# Mutating a nanobody against a PadR domain protein

The target is a transcription regulator PadR N-terminal domain-containing protein from unclassified Theionarchaea.

Target sequence: MLSFHDGLILMLLAQKEMYGYELMKSLGEFTSGIYEPKSGTLYPALKRLEKRGLISSRMREVEGNTLKYYRITDKGKKRLERMWTIISRIQGLRSKIGV

Starting nanobody, numbered sequentially along the chain: EVQLVESGGGVVQPGRSLRLSCAASGFTLSEYFMHWVRQAPGKGLEWIGNIFGDDPPLYNPSLKSLVTISRDDSTNTLYLQMNSLRAEDTAIYYCARSLDFIQGVYVNAKFFDSWGKGTLVTVSS

Folding the sequences together gives this model.
């Protein structure tokens, strides 16, 4: 089963392909600063997700530099769909506990 | 605060070897992408290579046979070993940190969030 943070990574990559720094910033913005991983935390997670086939990467040229971009795979999208039931239950629980 | 301090530069004869050091403080080297970059007179920032976590170092293909990047986590120090030095290796050598995976032949400084002041290597008879 995906961790909560892995699920956030997949959700953001489902919107568009991103390079690592872009993803770090997007995670921080989406979570209002609650989760903004540094390189040593994010890149092992990306490596694990790629090994499992949930994301893939490719090299892109940006201003003469080669960056590694990540995208969600079809397998990743299917895994994320299974998580929506849990996400929906969390949303429902939020109403009941008043947060 | 993040600081990077290079040392080991100087004047060296062609054909000799030289090891540069980069002492890091304010962060743990293995948690970030750490790079060596050099700038020869009138040239751009030439990427030498990087090291990250437990992954093998990556190198500029044109320099791969001449250089070795290593890291000593107990002293938080990055190293660059250069062999068979040539006059065209004369440059200011920088260590630099990035938050992201980056490579290239020439790199843009904006993709790196911290730089040392550099150490001059002059290869001369």
């Amino acid at each position: 089963m995906l961790s909560f943070h892995d699920g956030l990574i997949l959700m953001l990559l489902a919107q568009k392909e991103m390079y690592g720094y872009e993803l770090m910033k997007s995670l921080g913005e989406f979570t209002s600063g609650i989760y903004e991983p540094k390189s040593g935390t994010l890149y092992p997670a990306l490596k694990r997700l790629e090994k499992r086939g949930l994301i893939s990467s490719r090299m892109r040229e940006v201003e003469g530099n080669t960056l590694k971009y990540y995208r969600i795979t079809d397998k990743g999208k299917k895994r994320l769909e299974r998580m929506w039931t849990i996400i929906s239950r969390i949303q429902g629980l939020r109403s009941k506990i008043g947060v | 605060e993040v600081q990077l301090v290079e040392s080991g530069g100087g004047v060296v004869q062609p054909g000799r070897s030289l090891r540069l050091s980069c002492a890091a403080s304010g962060f743990t080297l293995s948690e970030y992408f750490m790079h060596w970059v050099r700038q020869a007179p009138g040239k751009g920032l030439e990427w030498i290579g990087n090291i990250f976590g437990d992954d093998p170092p990556l190198y500029n293909p044109s320099l791969k046979s001449l250089v070795t990047i290593s890291r000593d986590d107990s002293t938080n120090t990055l190293y660059l070993q250069m062999n068979s030095l040539r006059a065209e290796d004369t440059a200011i050598y920088y260590c630099a940190r990035s938050l992201d995976f980056i490579q290239g032949v020439y790199v843009n400084a904006k993709f790196f969030d911290s730089w040392g002041k550099g150490t001059l290597v002059t290869v001369s008879s």

All structures and binding effects here are computed, not measured, and could be mistaken.

## Variant 1

After Phe33Leu, is the nanobody a worse binder than its parent, the starting design?

Result: Yes, it is predicted to bind worse. In CDR1, Phe33 packs against the target's helical Ser39 and Tyr43. The variant has no reliable pose, but leucine may cover that patch less well than a flat ring. The parent stays.

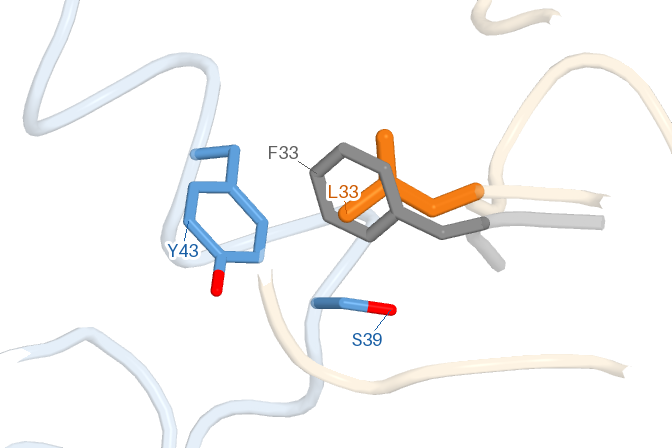
Phe33Leu beside target Ser39 and Tyr43, with the old side chain gray, the new one orange and target residues blue. Each close-up shows one of several predicted models, with close polar atoms joined by dashes; the text counts only contacts that most of the models share.

## Variant 2

Compare the Phe111Trp variant with the parent: which binds more tightly?

Result: The variant, by prediction, and it becomes the parent. In CDR3, Phe111 touches only target Asn65. Tryptophan spreads across the strand residues Val62, Asn65 and Leu67 and hydrogen-bonds to Asn65, so its larger ring and NH group probably both help. Binder Tyr106 also gains a backbone hydrogen bond to target Asn65, while binder Gln103 stops packing against target Thr66.

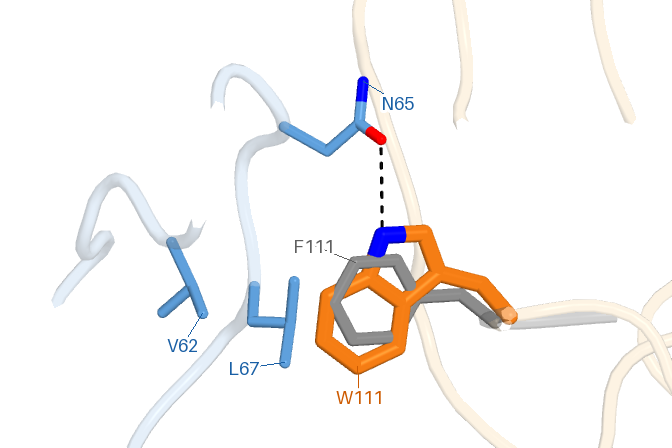
Phe111Trp with target Val62, Asn65 and Leu67.

## Variant 3

Would Leu99Thr + Asp100Gly + Gln103Arg + Asn108Leu outcompete the parent for the target?

Result: No, it is expected to lose by far. Among these CDR3 changes, glycine removes the Asp100 side chain that hydrogen-bonds to the backbone of target Gly20 and Tyr21. That is a plausible cost, but without a dependable pose, no single mutation can be blamed.

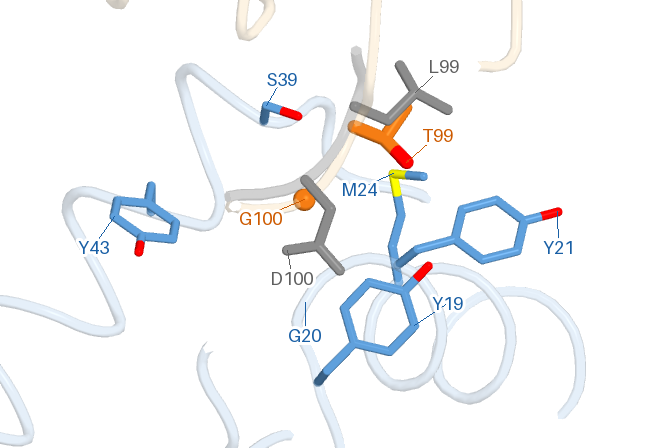
Leu99Thr + Asp100Gly near target Gly20, Tyr21, Ser39 and Tyr43.

## Variant 4

Does Phe33Leu + Asp100Phe + Gln103Asn + Lys110Arg reduce affinity?

Result: Yes, predicted affinity falls sharply. Phe33Leu is already unfavorable alone, and Asp100Phe removes a hydrogen-bonding carboxylate. Arginine keeps the charge that pairs binder Lys110 with target Glu63, but the pose is too uncertain to tell whether that salt bridge survives.

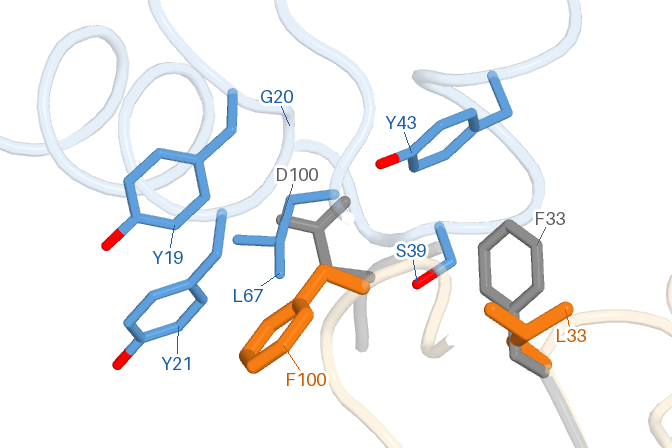
Asp100Phe + Phe33Leu laid onto the parent's pose, near target Tyr21, Ser39 and Tyr43.

## Variant 5

Would Leu99Pro be a gain or a loss for binding?

Result: A predicted gain, and it is carried forward. Like leucine, proline rests against target Tyr21 and makes a backbone hydrogen bond to Ser39. The contacts do not explain the improvement; perhaps proline's ring restrains CDR3 in a shape suited to binding.

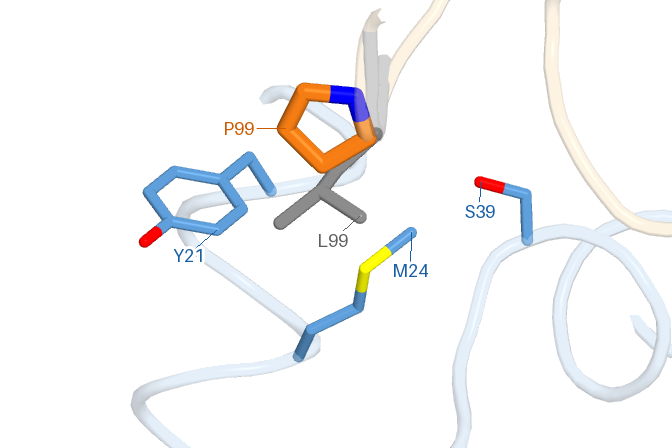
Leu99Pro with target Tyr21, Met24 and Ser39.

## Variant 6

After Gln103Met, is the nanobody a worse binder than the parent?

Result: No, it is predicted to bind about the same, and the parent stays. Both residues bond backbone to backbone with target Thr66, an interaction that needs no particular side chain.

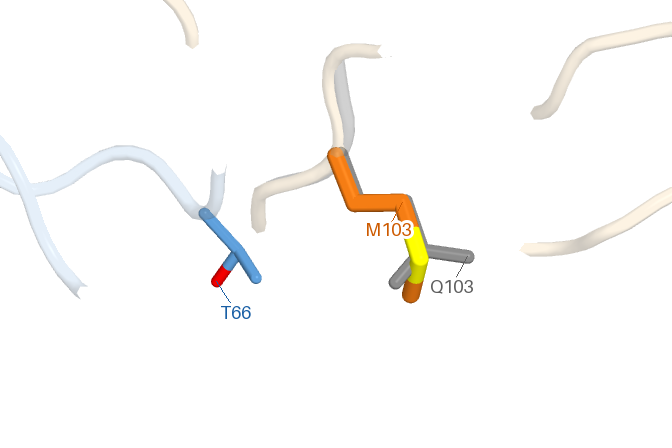
Gln103Met beside target Thr66.

## Variant 7

Compare the Asn108Ser variant with the parent: which binds more tightly?

Result: Neither; they are modelled as equivalent, so Asn108 stays. Serine preserves this CDR3 position's backbone hydrogen bond to target Asn65. Binder Lys110 loses its packing against target Glu63, at no evident cost.

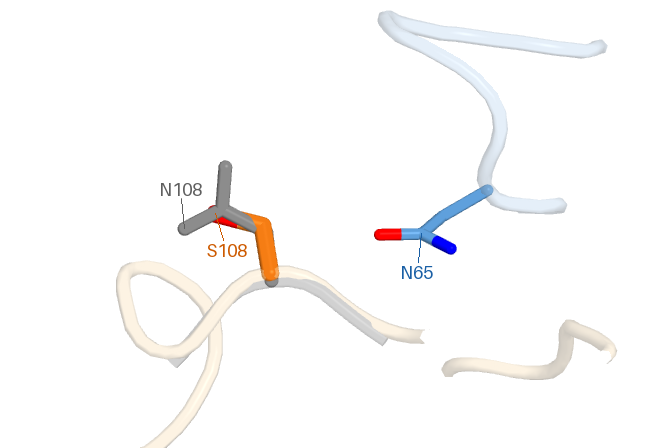
Asn108Ser beside target Asn65.

## Variant 8

Would the Asp100Tyr variant outcompete the parent?

Result: No, it is predicted to lose heavily. Aspartate hydrogen-bonds to target Tyr43 and the backbone of Gly20 and Tyr21. Tyrosine trades those bonds for packing against target Tyr19, Tyr21 and Leu67, while binder Phe33, Phe101 and Lys110 each lose some packing. Backbone NH groups at the start of a helix often welcome a carboxylate, which may explain the preference.

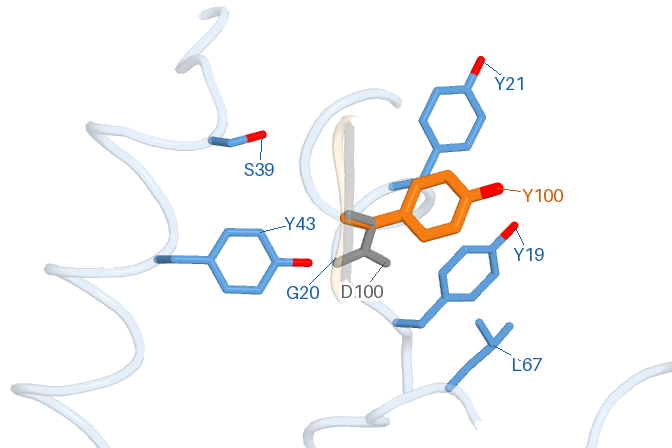
Asp100Tyr among target Tyr19, Gly20, Tyr21, Tyr43 and Leu67.

## Variant 9

Does Glu31Asp + Pro99Asp + Phe101Asp + Tyr106Gly reduce affinity?

Result: Yes, computed affinity drops greatly. In the parent, Pro99 meets target Tyr21, and Phe101 lies against target Met59, Leu67 and Lys68. Carboxylates would probably be costly to bury at these sites, although no trustworthy pose emerges and the mutations' effects cannot be separated.

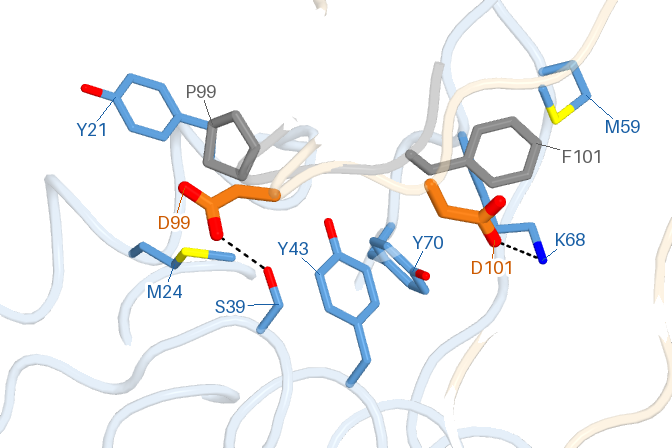
Phe101Asp + Pro99Asp near target Tyr21, Ser39, Met59 and Lys68.

## Variant 10

Would Leu29Phe + Ile102Val + Gln103Met + Tyr106Gln be a gain or a loss?

Result: A predicted gain, and all four mutations enter the parent. Val102 retains packing against target Asn65 and Leu67, Gln106 keeps the backbone bond to Asn65, and Met103 adds packing against target Thr66.

Binder position 29 makes no lasting target contact before or after, yet nearby Glu31 gains packing against target Lys38 and hydrogen bonds to the Ser39 and Gly40 backbone. Phe29 may reshape CDR1, but no mutation can take the credit individually, and Gln103Met alone is about neutral.

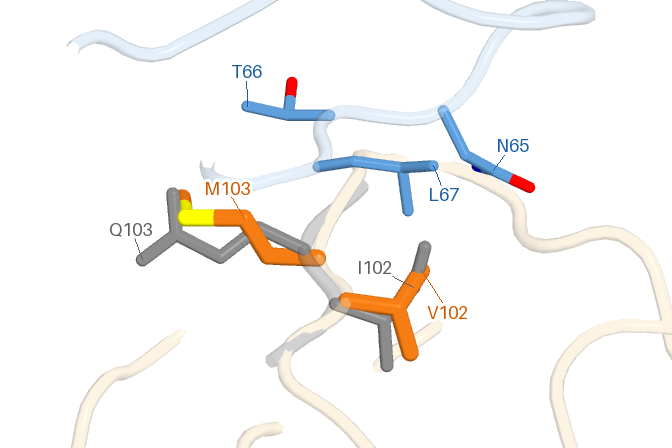
Ile102Val + Gln103Met with target Asn65, Thr66 and Leu67.

## Variant 11

After Phe101Tyr, is the nanobody a worse binder than the parent?

Result: Yes, it is predicted to bind far worse. Tyrosine still touches target Met59 and Lys68 but loses Leu67, and binder Glu31 gives up its newly gained contacts. The added hydroxyl may be too bulky or polar for this site, shifting the fit.

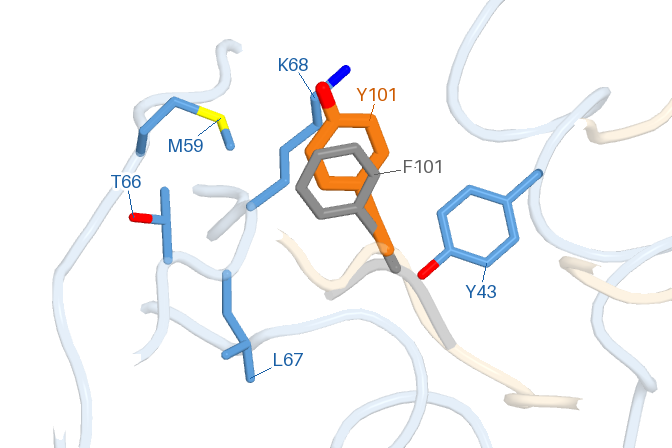
Phe101Tyr with target Met59, Leu67 and Lys68.

## Variant 12

Compare Phe52Met + Asp55Tyr + Pro99Lys + Asp100Thr with the parent: which binds more tightly?

Result: The parent, by a wide predicted margin. Its CDR2 sets Phe52 against target Ser39, Gly40 and Tyr43, and Asp55 in a salt bridge with target Lys47. The variant removes that ring and charge along with Pro99 and Asp100. It cannot be placed reliably, so the main cause remains open.

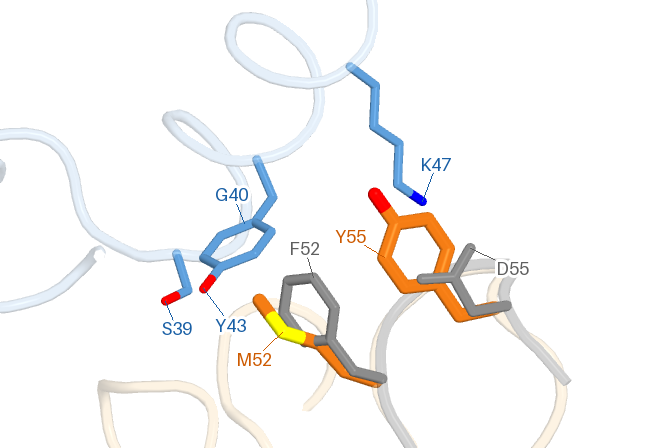
Asp55Tyr + Phe52Met laid onto the parent's pose, near target Ser39, Gly40, Tyr43 and Lys47.

## Variant 13

Would the Asp100Phe variant outcompete the parent?

Result: No, it is expected to fall far behind. Like tyrosine, phenylalanine packs against target Tyr19, Tyr21 and Leu67 but forfeits aspartate's hydrogen bonds. Binder Phe101 gains contact with target Tyr43 while losing Leu67, and binder Glu31 loses hydrogen bonds. Aromatic packing again seems a poor substitute for the carboxylate.

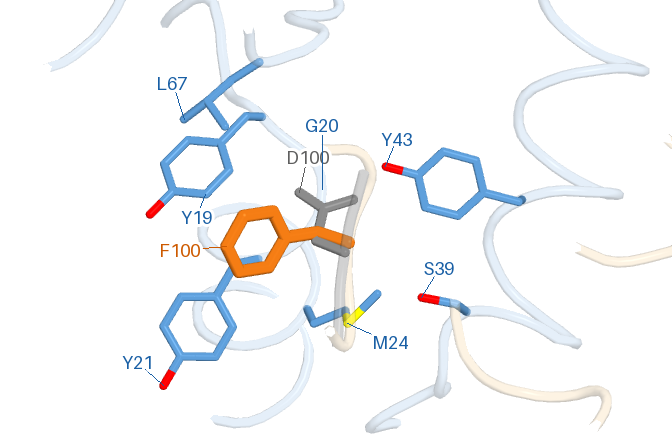
Asp100Phe among target Tyr19, Gly20, Tyr21, Tyr43 and Leu67.

## Variant 14

Does Phe52Met + Phe101Met + Val107Thr + Trp111Tyr reduce affinity?

Result: Yes, modelled affinity decreases steeply. Met52 loses target Gly40, and Met101 exchanges target Met59 and Leu67 for Tyr43. Thr107 no longer holds target Asn65, while Tyr111 loses target Val62 and the Asn65 hydrogen bond. Thinner packing at several sites probably adds up.

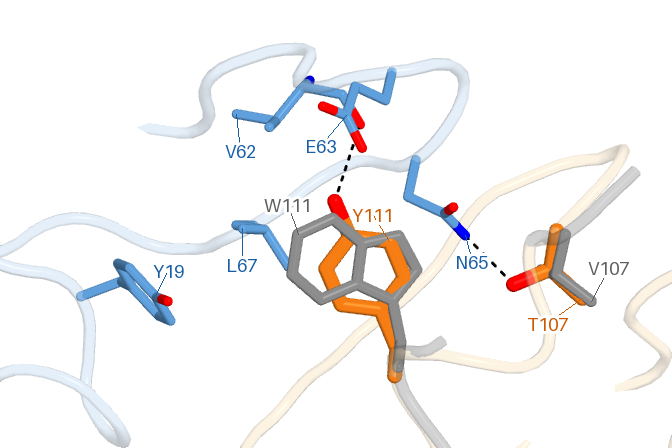
Trp111Tyr + Val107Thr near target Val62, Asn65 and Leu67.

## Variant 15

Would Met103Thr + Val105Thr + Gln106Pro + Trp111Leu be a gain or a loss?

Result: A predicted loss. Of tryptophan's contacts, Leu111 keeps only packing against target Asn65, and binder Lys110 loses its salt bridge to target Glu63. New backbone hydrogen bonds from binder Thr103 and Gly104 to target Asn65 apparently fail to compensate.

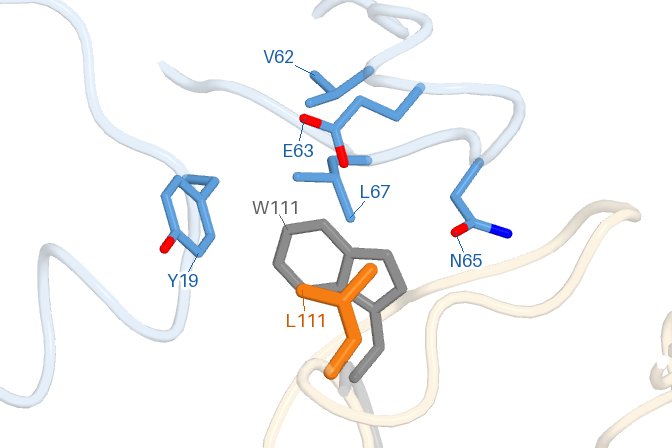
Trp111Leu with target Val62, Glu63, Asn65 and Leu67.

## Variant 16

After Ser30Pro + Phe52Glu + Phe101Thr + Trp111Pro, is the nanobody a worse binder than the parent?

Result: Yes, its predicted binding is far worse. Binder Ser30 only grazes target Gly40, but the other mutations strip aromatic rings that lie against the target's helix and strands. That lost packing is a likely cause, though no convincing pose is available to check.

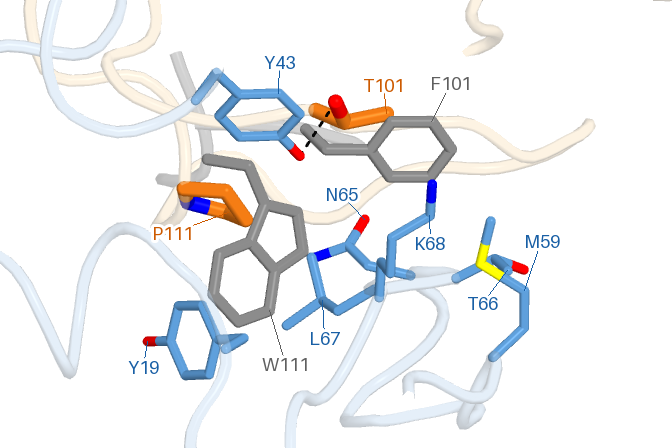
Phe101Thr + Trp111Pro near target Met59, Asn65, Leu67 and Lys68.

## Variant 17

Compare Glu31His + Asp100Tyr + Met103Ser + Lys110Asn with the parent: which binds more tightly?

Result: The parent is predicted to bind much more tightly. The variant's pose is uncertain, but Asp100Tyr, strongly unfavorable alone, could suffice to explain this. Replacing Glu31 also endangers its hydrogen bonds to target Gly40 and Thr41, and neutral Asn110 cannot form a salt bridge with target Glu63.

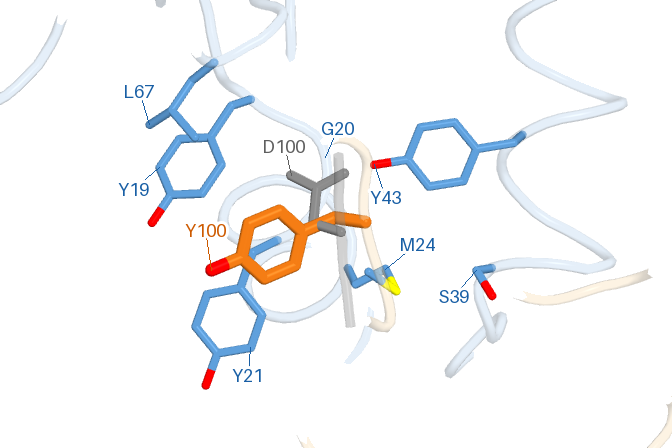
Asp100Tyr near target Gly20, Tyr21 and Tyr43.

## The final design and what the target wants

The best design is variant 10, predicted to bind far better than the start. It carries Leu29Phe + Leu99Pro + Ile102Val + Gln103Met + Tyr106Gln + Phe111Trp.

Final sequence: EVQLVESGGGVVQPGRSLRLSCAASGFTFSEYFMHWVRQAPGKGLEWIGNIFGDDPPLYNPSLKSLVTISRDDSTNTLYLQMNSLRAEDTAIYYCARSPDFVMGVQVNAKWFDSWGKGTLVTVSS

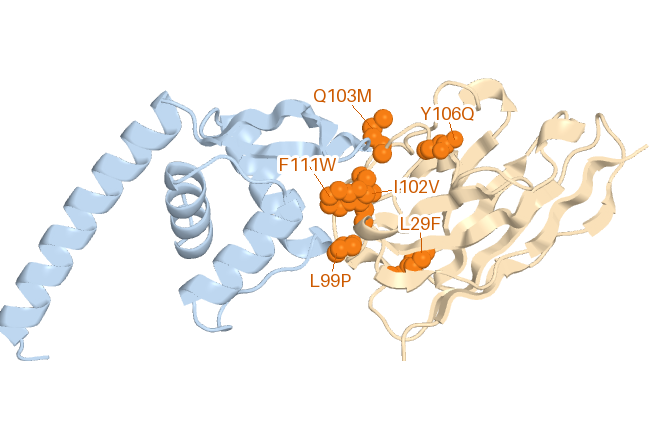
The final complex, with the target pale blue, the binder pale orange and side chains that differ from the start as orange spheres.

The predictions favor a CDR3 with proline at 99, a small carboxylate at 100 facing the target's Gly20 and Tyr21 backbone, and phenylalanine at 101 and tryptophan at 111 covering the target's strands. Binder positions 103, 106 and 108 bond through their backbones and appear more tolerant of change.

Around the target's Ser39 to Lys47 helix, the favored design keeps aromatic Phe33 and Phe52 and acidic Glu31 and Asp55, although only Phe33 is tested alone.

The predictions argue against aromatic rings at 100, tyrosine at 101 and leucine at 33. Less directly, they also discourage shrinking Trp111 or removing several interface rings and charges together.